# Mutating a minibinder against a bacterial nuclease superfamily protein

The target is a bacterial PD-(D/E)XK nuclease superfamily protein, or possibly one domain of it.

Target sequence: MKGYEALLTGDLEAFHGVVSALFAAIPYLNFTGNEISRYEGFYASVLYAFIASFRLVVRVEECTHKGRIDMSIELDDAVYILEFKVDEQGMALGQIRERGYAQKYTGTHKKVFGIGVCFSSTAHNISKFSWEKMDLSTPERQ

Starting binder sequence: HLSLEEIKARVQEHIEYNRRLRAAEESGDPEGEREARRELAGVDAELRELGRQLAEALRRIDEQ

The two are predicted to dock like this:
Amino acid sequence: MKGYEALLTGDLEAFHGVVSALFAAIPYLNFTGNEISRYEGFYASVLYAFIASFRLVVRVEECTHKGRIDMSIELDDAVYILEFKVDEQGMALGQIRERGYAQKYTGTHKKVFGIGVCFSSTAHNISKFSWEKMDLSTPERQ
Amino acid sequence: HLSLEEIKARVQEHIEYNRRLRAAEESGDPEGEREARRELAGVDAELRELGRQLAEALRRIDEQ
């Protein structure tokens, strides 16, 4: 399970590759609908189902038909916070910062990563994949 | 065999039950909270199985 191993080791470039391969393989799966690419939540739904198979603590904060899904994947020593966009650029990772999702894990002493994933409905795959380690040491007196 | 329409339907149910859970939490409705969590557990099990089938299909394509 390459995707599971990538998250277990914190290898987010490998995780990016696994997700890209997943969406590149979709045309060769049991793909019966020809208008699915217009469904705004299609990419997020497929990715969520794929990640749900990892037997990890997976939480979905919000999954909407707008093609955006907030997801967290919790391991023993790391948490991944994912934000998804379709045909929008540069906003997914910034939104994780603004919403303060990482702060809920301050007491766990886990490493927290934010992952922004943008999909292209034209390319039927990822158009942008960005990640960063979130800084949990926001001073109260700043 | 693998149905993208079924995945879509299960994810839509997951969104709906999460909405109900948040509403029950905000209104202080512990019975509604318990019911929403029960429904989410059922949908999560179905999604996990669909995800397993998707991962297996991807593995077979990788092997040729």
């Amino acid at each position: 399970m390459k995707g599971y191993e990538a998250l277990l080791t914190g290898d987010l470039e490998a995780f990016h590759g696994v997700v890209s391969a997943l969406f590149a393989a979709i045309p060769y799966l049991n793909f019966t609908g020809n208008e699915i690419s217009r469904y705004e939540g299609f990419y997020a739904s497929v990715l969520y189902a794929f990640i749900a198979s990892f037997r990890l603590v997976v939480r979905v904060e919000e999954c909407t038909h707008k093609g955006r899904i907030d997801m967290s994947i919790e391991l023993d020593d790391a948490v991944y916070i994912l934000e998804f966009k379709v045909d929008e650029q540069g906003m997914a990772l910034g939104q994780i910062r603004e919403r303060g999702y990482a702060q809920k894990y301050t007491g766990t002493h886990k490493k927290v990563f934010g992952i922004g994933v943008c999909f292209s409905s034209t390319a039927h795959n990822i158009s942008k994949f960005s990640w960063e380690k979130m800084d949990l040491s926001t001073p109260e007196r700043q | 065999h693998l149905s993208l329409e079924e995945i879509k339907a299960r994810v839509q149910e997951h969104i709906e039950y999460n909405r109900r859970l948040r509403a029950a939490e905000e209104s202080g409705d512990p019975e509604g909270e318990r019911e929403a969590r029960r429904e989410l557990a059922g949908v999560d099990a179905e999604l996990r199985e669909l995800g397993r089938q998707l991962a297996e299909a991807l593995r077979r394509i990788d092997e040729q």

Every structure and change in binding described here is predicted by computation, not measured.

## Trial 1: L2H and A57L

Problem: What happens when the starting binder takes L2H in its opening loop and A57L in helix 2?

Solution: The pair is predicted to impair binding. Originally L2 grazes target N30, and A57 grazes target L29. The variant cannot be placed reliably, so neither mutation can be singled out. The starting sequence remains the working design.

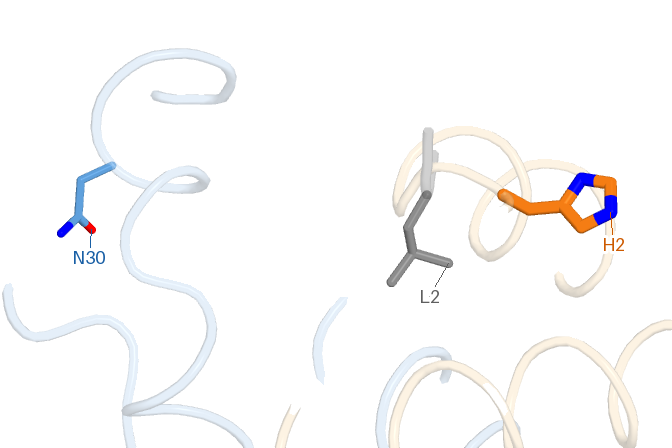
L2H near target N30, with the old side chain gray, the new one orange and target residues blue. Only one of the repeated predictions is pictured each time, with dashes for its possible hydrogen bonds; only those that persist from model to model count as bonds in the text.

## Trial 2: G51L and R52N

Problem: How do G51L and R52N, neighbors in helix 2, affect binding?

Solution: They are predicted to impair it and are dropped. G51 lies lightly against target A49, F50 and S53, while R52 brushes S53. The variant's position is uncertain. Glycine has no side chain, so leucine may crowd the target helix.

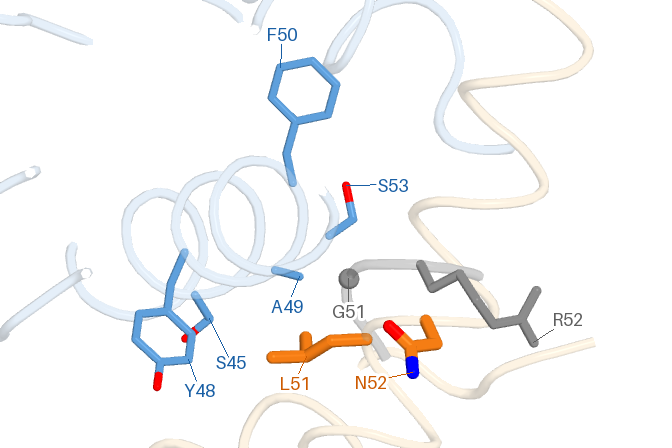
G51L and R52N beside target Y48, A49, F50 and S53.

## Trial 3: Q12K and L58V

Problem: What follows from Q12K in helix 1 and the smaller side chain of L58V in helix 2?

Solution: Predicted binding is essentially unchanged, and the working design stays. Q12 skims target Y39, whereas lysine finds no lasting partner. L58 rests on target L22 and F50, and valine on A21 and L22, so one hydrophobic contact may replace another.

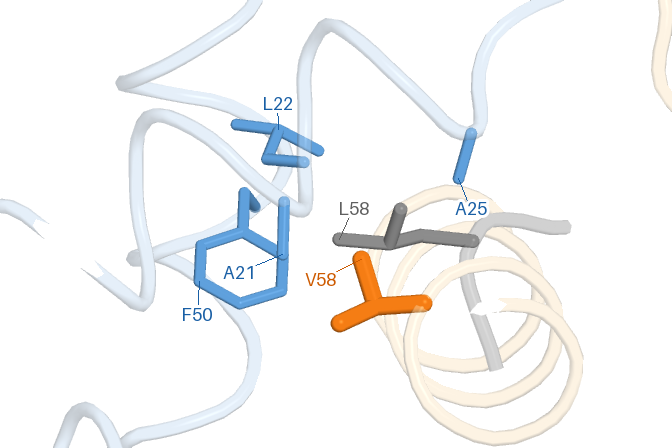
L58V among target A21, L22, A25 and F50.

## Trial 4: V11K and G51T

Problem: How does the binder fare with V11K in helix 1 and G51T in helix 2?

Solution: These mutations are predicted to impair binding and are discarded. V11 sits against target S45, and G51 lies close to A49, F50 and S53. No dependable pose emerges. Burying lysine's charge or accommodating threonine's branch could each be costly.

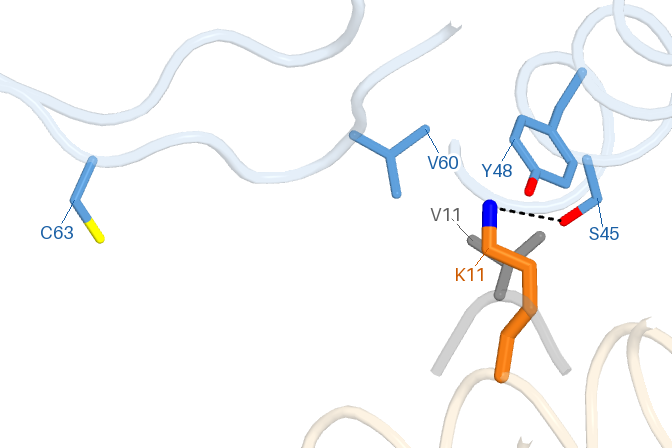
V11K near target S45, Y48, V60 and C63.

## Trial 5: H14E and L47I

Problem: What do H14E in helix 1 and L47I in helix 2 do together?

Solution: They are predicted to improve binding greatly, and both enter the working design. Glutamate keeps histidine's hydrogen bond and contact with target Y48 but leaves V60. Isoleucine keeps leucine's contact with Y48 and adds A49. A carboxylate is a good partner for a tyrosine hydroxyl, and isoleucine may fit more snugly, but their contributions cannot be separated.

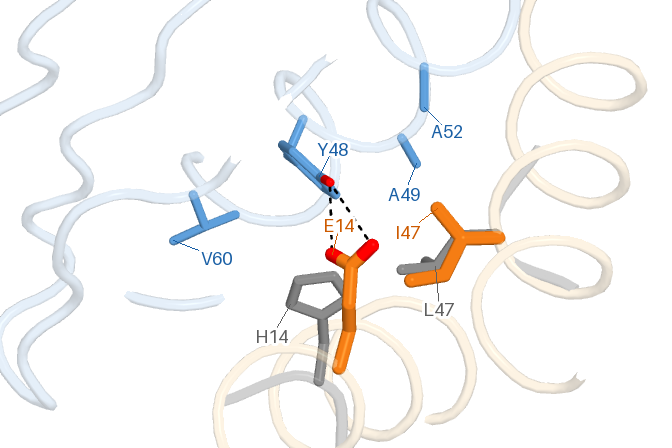
H14E and L47I around target Y48, A49, A52 and V60.

## Trial 6: I7V and R52M

Problem: What comes of I7V in helix 1 with R52M in helix 2?

Solution: The combination is predicted to impair binding and is set aside. Binder position 7 moves from target S45 to V46, while methionine, like arginine, only brushes S53. Binder L4 gains target I26, and binder I61 loses target L29. The shorter valine may fill its space less well.

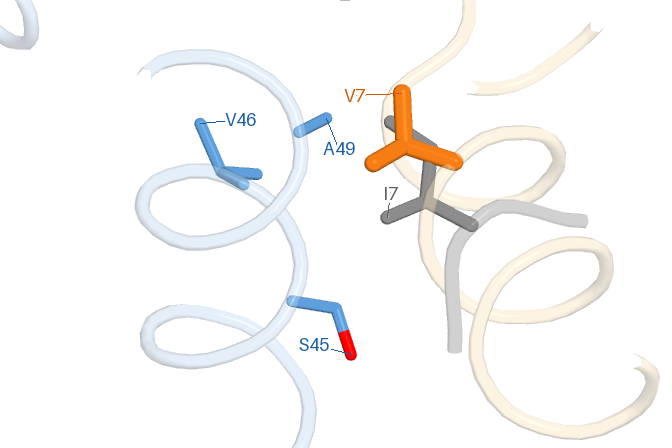
I7V beside target S45, V46 and A49.

## Trial 7: L4F and V11N

Problem: How does helix 1 respond to an aromatic L4F and a polar V11N?

Solution: Together they are predicted to impair binding severely, and neither is kept. L4 nestles among target F31, I36 and F42, and V11 meets S45 and Y48. The variant has no trustworthy placement. Phenylalanine may be too bulky, or asparagine may bury polar atoms without partners.

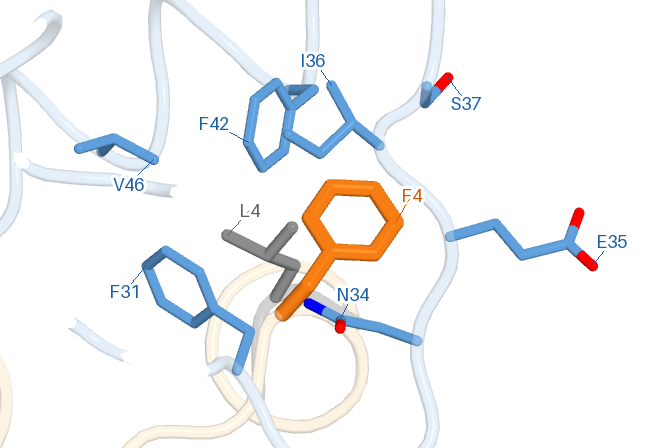
L4F near target F31, I36, F42 and V46.

## Trial 8: L2A and L54Y

Problem: What is the effect of L2A in the opening loop and L54Y in helix 2?

Solution: This variant is predicted to impair binding sharply and is dropped. In the working design, L2 touches target F31 and hydrogen-bonds through its backbone to T32, while L54 leans on target F50. The new pose is unresolved. Alanine offers less hydrophobic surface, and tyrosine may overfill leucine's space.

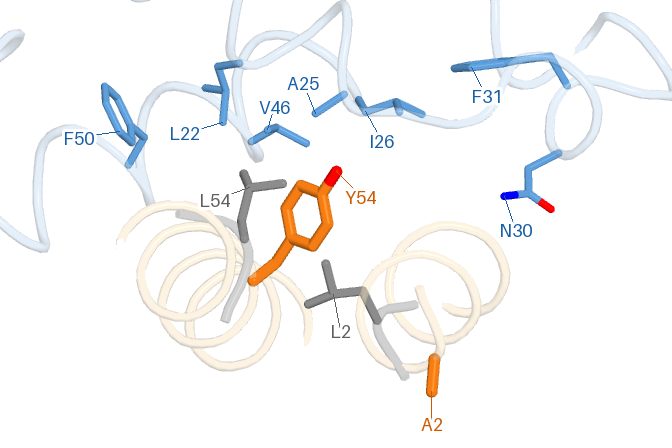
L2A and L54Y near target L22, I26, F31 and F50.

## Trial 9: E14I and A57L

Problem: What happens with added hydrophobicity from E14I in helix 1 and A57L in helix 2?

Solution: The changes are predicted to impair binding greatly, so neither is retained. Isoleucine touches target Y48 but cannot form glutamate's hydrogen bond. Position 57 trades a faint contact with target L29 for packing against A25. The binder shifts: its L58 and I61 lose target L22 and L29, respectively, and its R48 approaches the like-charged target R55. This wider disturbance may matter as much as the missing bond.

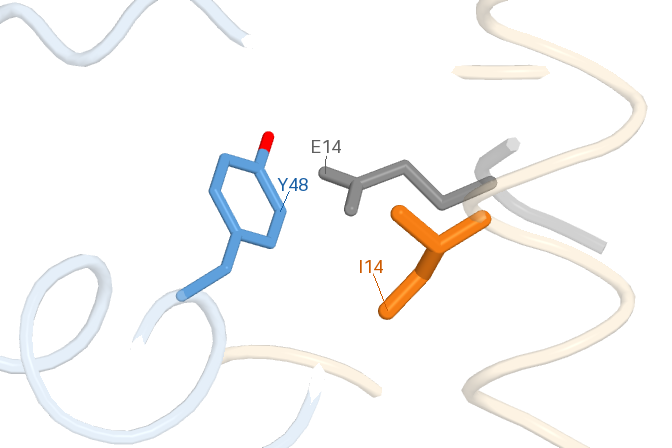
E14I beside target Y48, with the old binder laid onto the new pose.

## Trial 10: K8Y and A57L

Problem: What does A57L in helix 2 do alongside K8Y in helix 1?

Solution: This pairing is predicted to improve binding, and both mutations join the working design. K8 only skims target F42 and S45, whereas tyrosine lies against I36, G41 and F42. L57 engages target A25 and L29. The added hydrophobic contact plausibly outweighs binder I15 losing target C63 and binder I61 losing L29. A57L also appears in trials 1 and 9, so its own effect remains unknown.

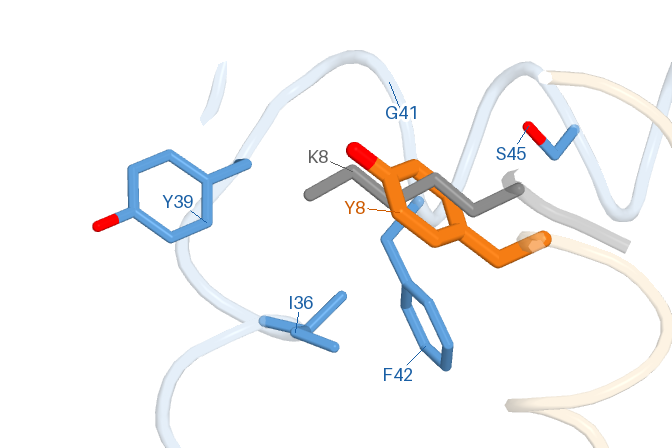
K8Y against target I36, G41, F42 and S45.

## Trial 11: E14M and R52E

Problem: How do E14M in helix 1 and the charge reversal R52E in helix 2 play out?

Solution: They are predicted to leave binding about the same and are not adopted. Methionine gives up the hydrogen bond to target Y48 but contacts both Y48 and V60. Binder position 52, previously just grazing target S53, forms a salt bridge with target R55. These gains may offset the lost bond, which appears replaceable.

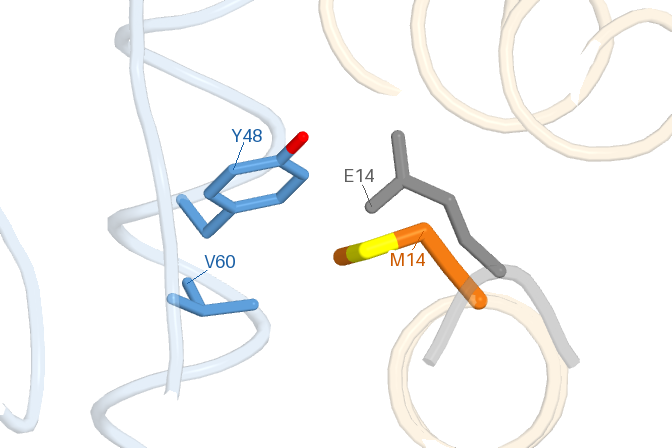
E14M beside target Y48 and V60.

## Trial 12: V11R and G51A

Problem: What results from V11R in helix 1 and G51A in helix 2?

Solution: The two are predicted to impair binding heavily and are discarded. V11 normally meets target S45 and Y48, with G51 near A49, F50 and S53. The variant cannot be positioned with confidence. Arginine may be too long and charged, and even alanine may crowd position 51, but the trial cannot distinguish these explanations.

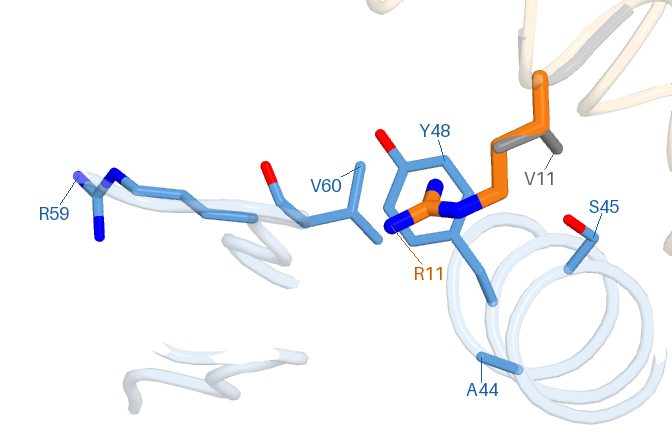
V11R near target S45, Y48 and V60, with the variant laid onto the earlier design's pose.

## Trial 13: S3E and L4R

Problem: What do the charges of S3E in the opening loop and L4R in helix 1 bring?

Solution: They are predicted to impair binding, leaving the working design unchanged. Neither residue at position 3 holds a steady contact. Arginine keeps leucine's target neighbors, I26, F31 and F42, but its charge probably suits this hydrophobic patch poorly. Meanwhile, binder I7 gains target V46, and binder R48 loses target A52.

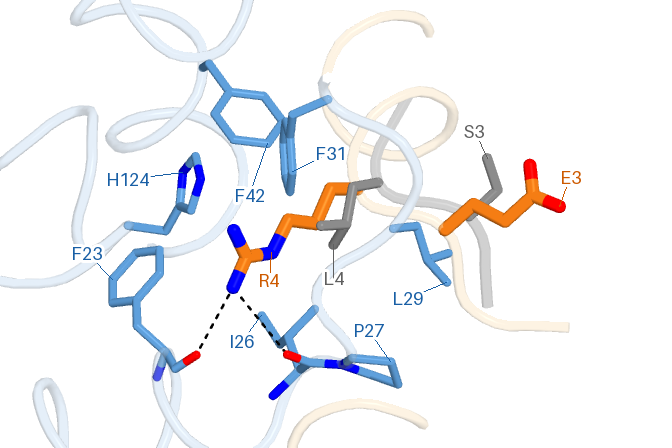
S3E and L4R near target I26, F31 and F42.

## Trial 14: H1Q and D62E

Problem: What happens with H1Q at the binder's start and D62E near the end of helix 2?

Solution: These mutations are predicted to improve binding and become part of the working design. Position 1 has no persistent target contact before or after, and glutamate, like aspartate, only grazes target K2. The contacts do not explain the gain.

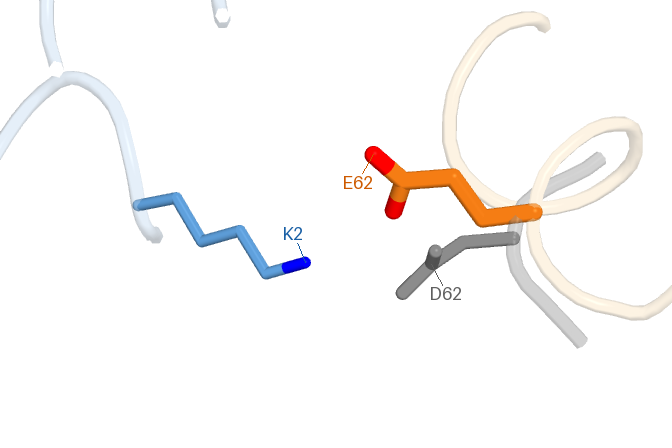
D62E near target K2.

## Trial 15: Y8F and I15V

Problem: How does trimming helix 1 with Y8F and I15V affect binding?

Solution: The trimming is predicted to impair binding and is not kept. Phenylalanine retains target G41 and F42 but loses I36, while position 15 moves from target V60 and E61 to C63. Binder L2 and L4 gain target L29, and L2 forms a backbone hydrogen bond with target N30. However, L4 loses N30, and both L4 and binder L54 lose target I26. The smaller side chains may seat the binder less well.

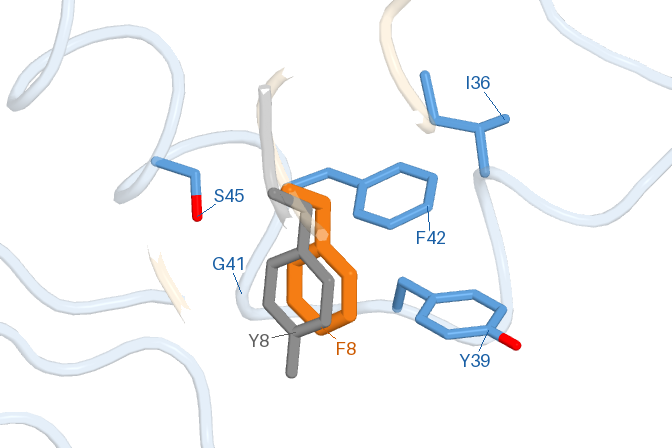
Y8F beside target I36, G41 and F42.

## Trial 16: E5R and L58W

Problem: What follows from E5R in helix 1 and L58W in helix 2?

Solution: The pair is predicted to impair binding drastically and is dropped. E5 brushes target N34, whereas arginine forms a salt bridge with target E35. Tryptophan keeps leucine's contacts with target A21 and L22 but exchanges F50 for K2. Binder R19 also gains a salt bridge to target E61, and binder L57 gains target L29. These additions do not explain the decline, though tryptophan may be too large for a site that tolerates valine.

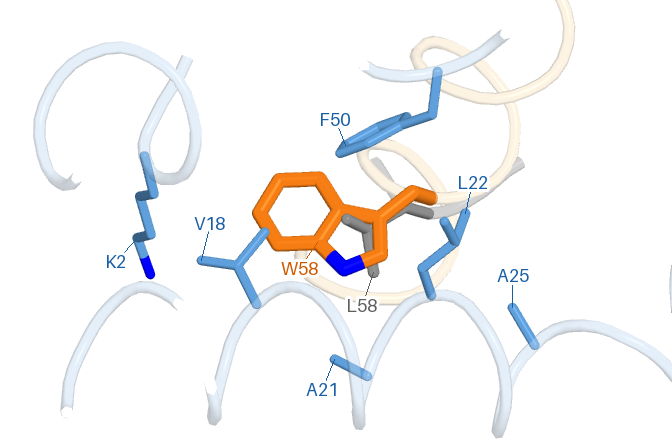
L58W among target K2, A21, L22 and F50.

## Trial 17: L4V and I47F

Problem: How does the binder fare with L4V in helix 1 and I47F in helix 2?

Solution: The mutations are predicted to impair binding, and neither is carried forward. Valine keeps target N30, F31 and F42, trading I26 for N34 and I36. Phenylalanine adds target A52 to Y48 and A49. Binder I7 moves from target S45 to F42, binder I15 gains Y48, and binder R48 swaps packing against A52 for a hydrogen bond to its backbone. Binder E14 loses its hydrogen bond to Y48, perhaps because the new ring crowds that area.

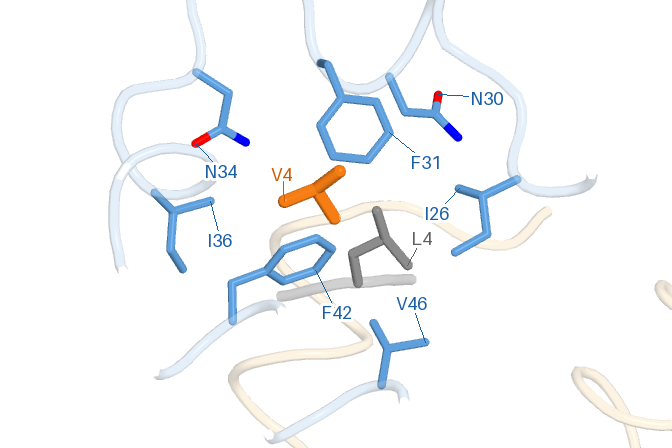
L4V among target I26, N30, F31, I36 and F42.

## The final design

The best design comes from trial 14 and carries H1Q, K8Y, H14E, L47I, A57L and D62E. Its modelled interface is confident, and these mutations are predicted to improve binding greatly over the start.

Final binder sequence: QLSLEEIYARVQEEIEYNRRLRAAEESGDPEGEREARRELAGVDAEIRELGRQLAELLRRIEEQ

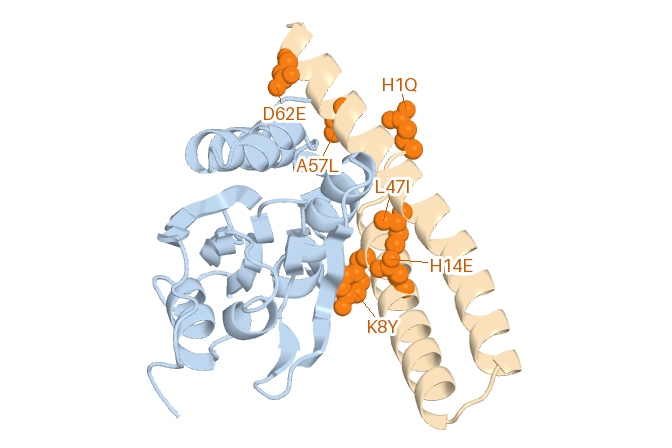
The final complex, with the target pale blue, the binder pale orange and the side chains that differ from the start as orange spheres.

## What this target wants

The predictions favor a largely hydrophobic face across both binder helices, though paired mutations make each preference an inference.

In helix 1, they favor leucine at position 4 against target I26, F31 and F42, and tyrosine at 8 against I36, G41 and F42. Branched I7 and V11 cover target S45, while I15 reaches V60 and E61. Target Y48 is met by binder V11, I47 and the hydrogen-bonding E14. Methionine at 14 is tolerated alongside R52E.

In helix 2, they favor glycine at 51 and aliphatic side chains at 54, 55, 57, 58 and 61, covering target A21, L22, A25, I26 and F50.

The predictions argue against charge at binder position 4, polar or charged residues at 11, any added bulk at 51, and aromatic rings at 4, 47, 54 or 58. They appear to favor a close fit over extra contacts or salt bridges.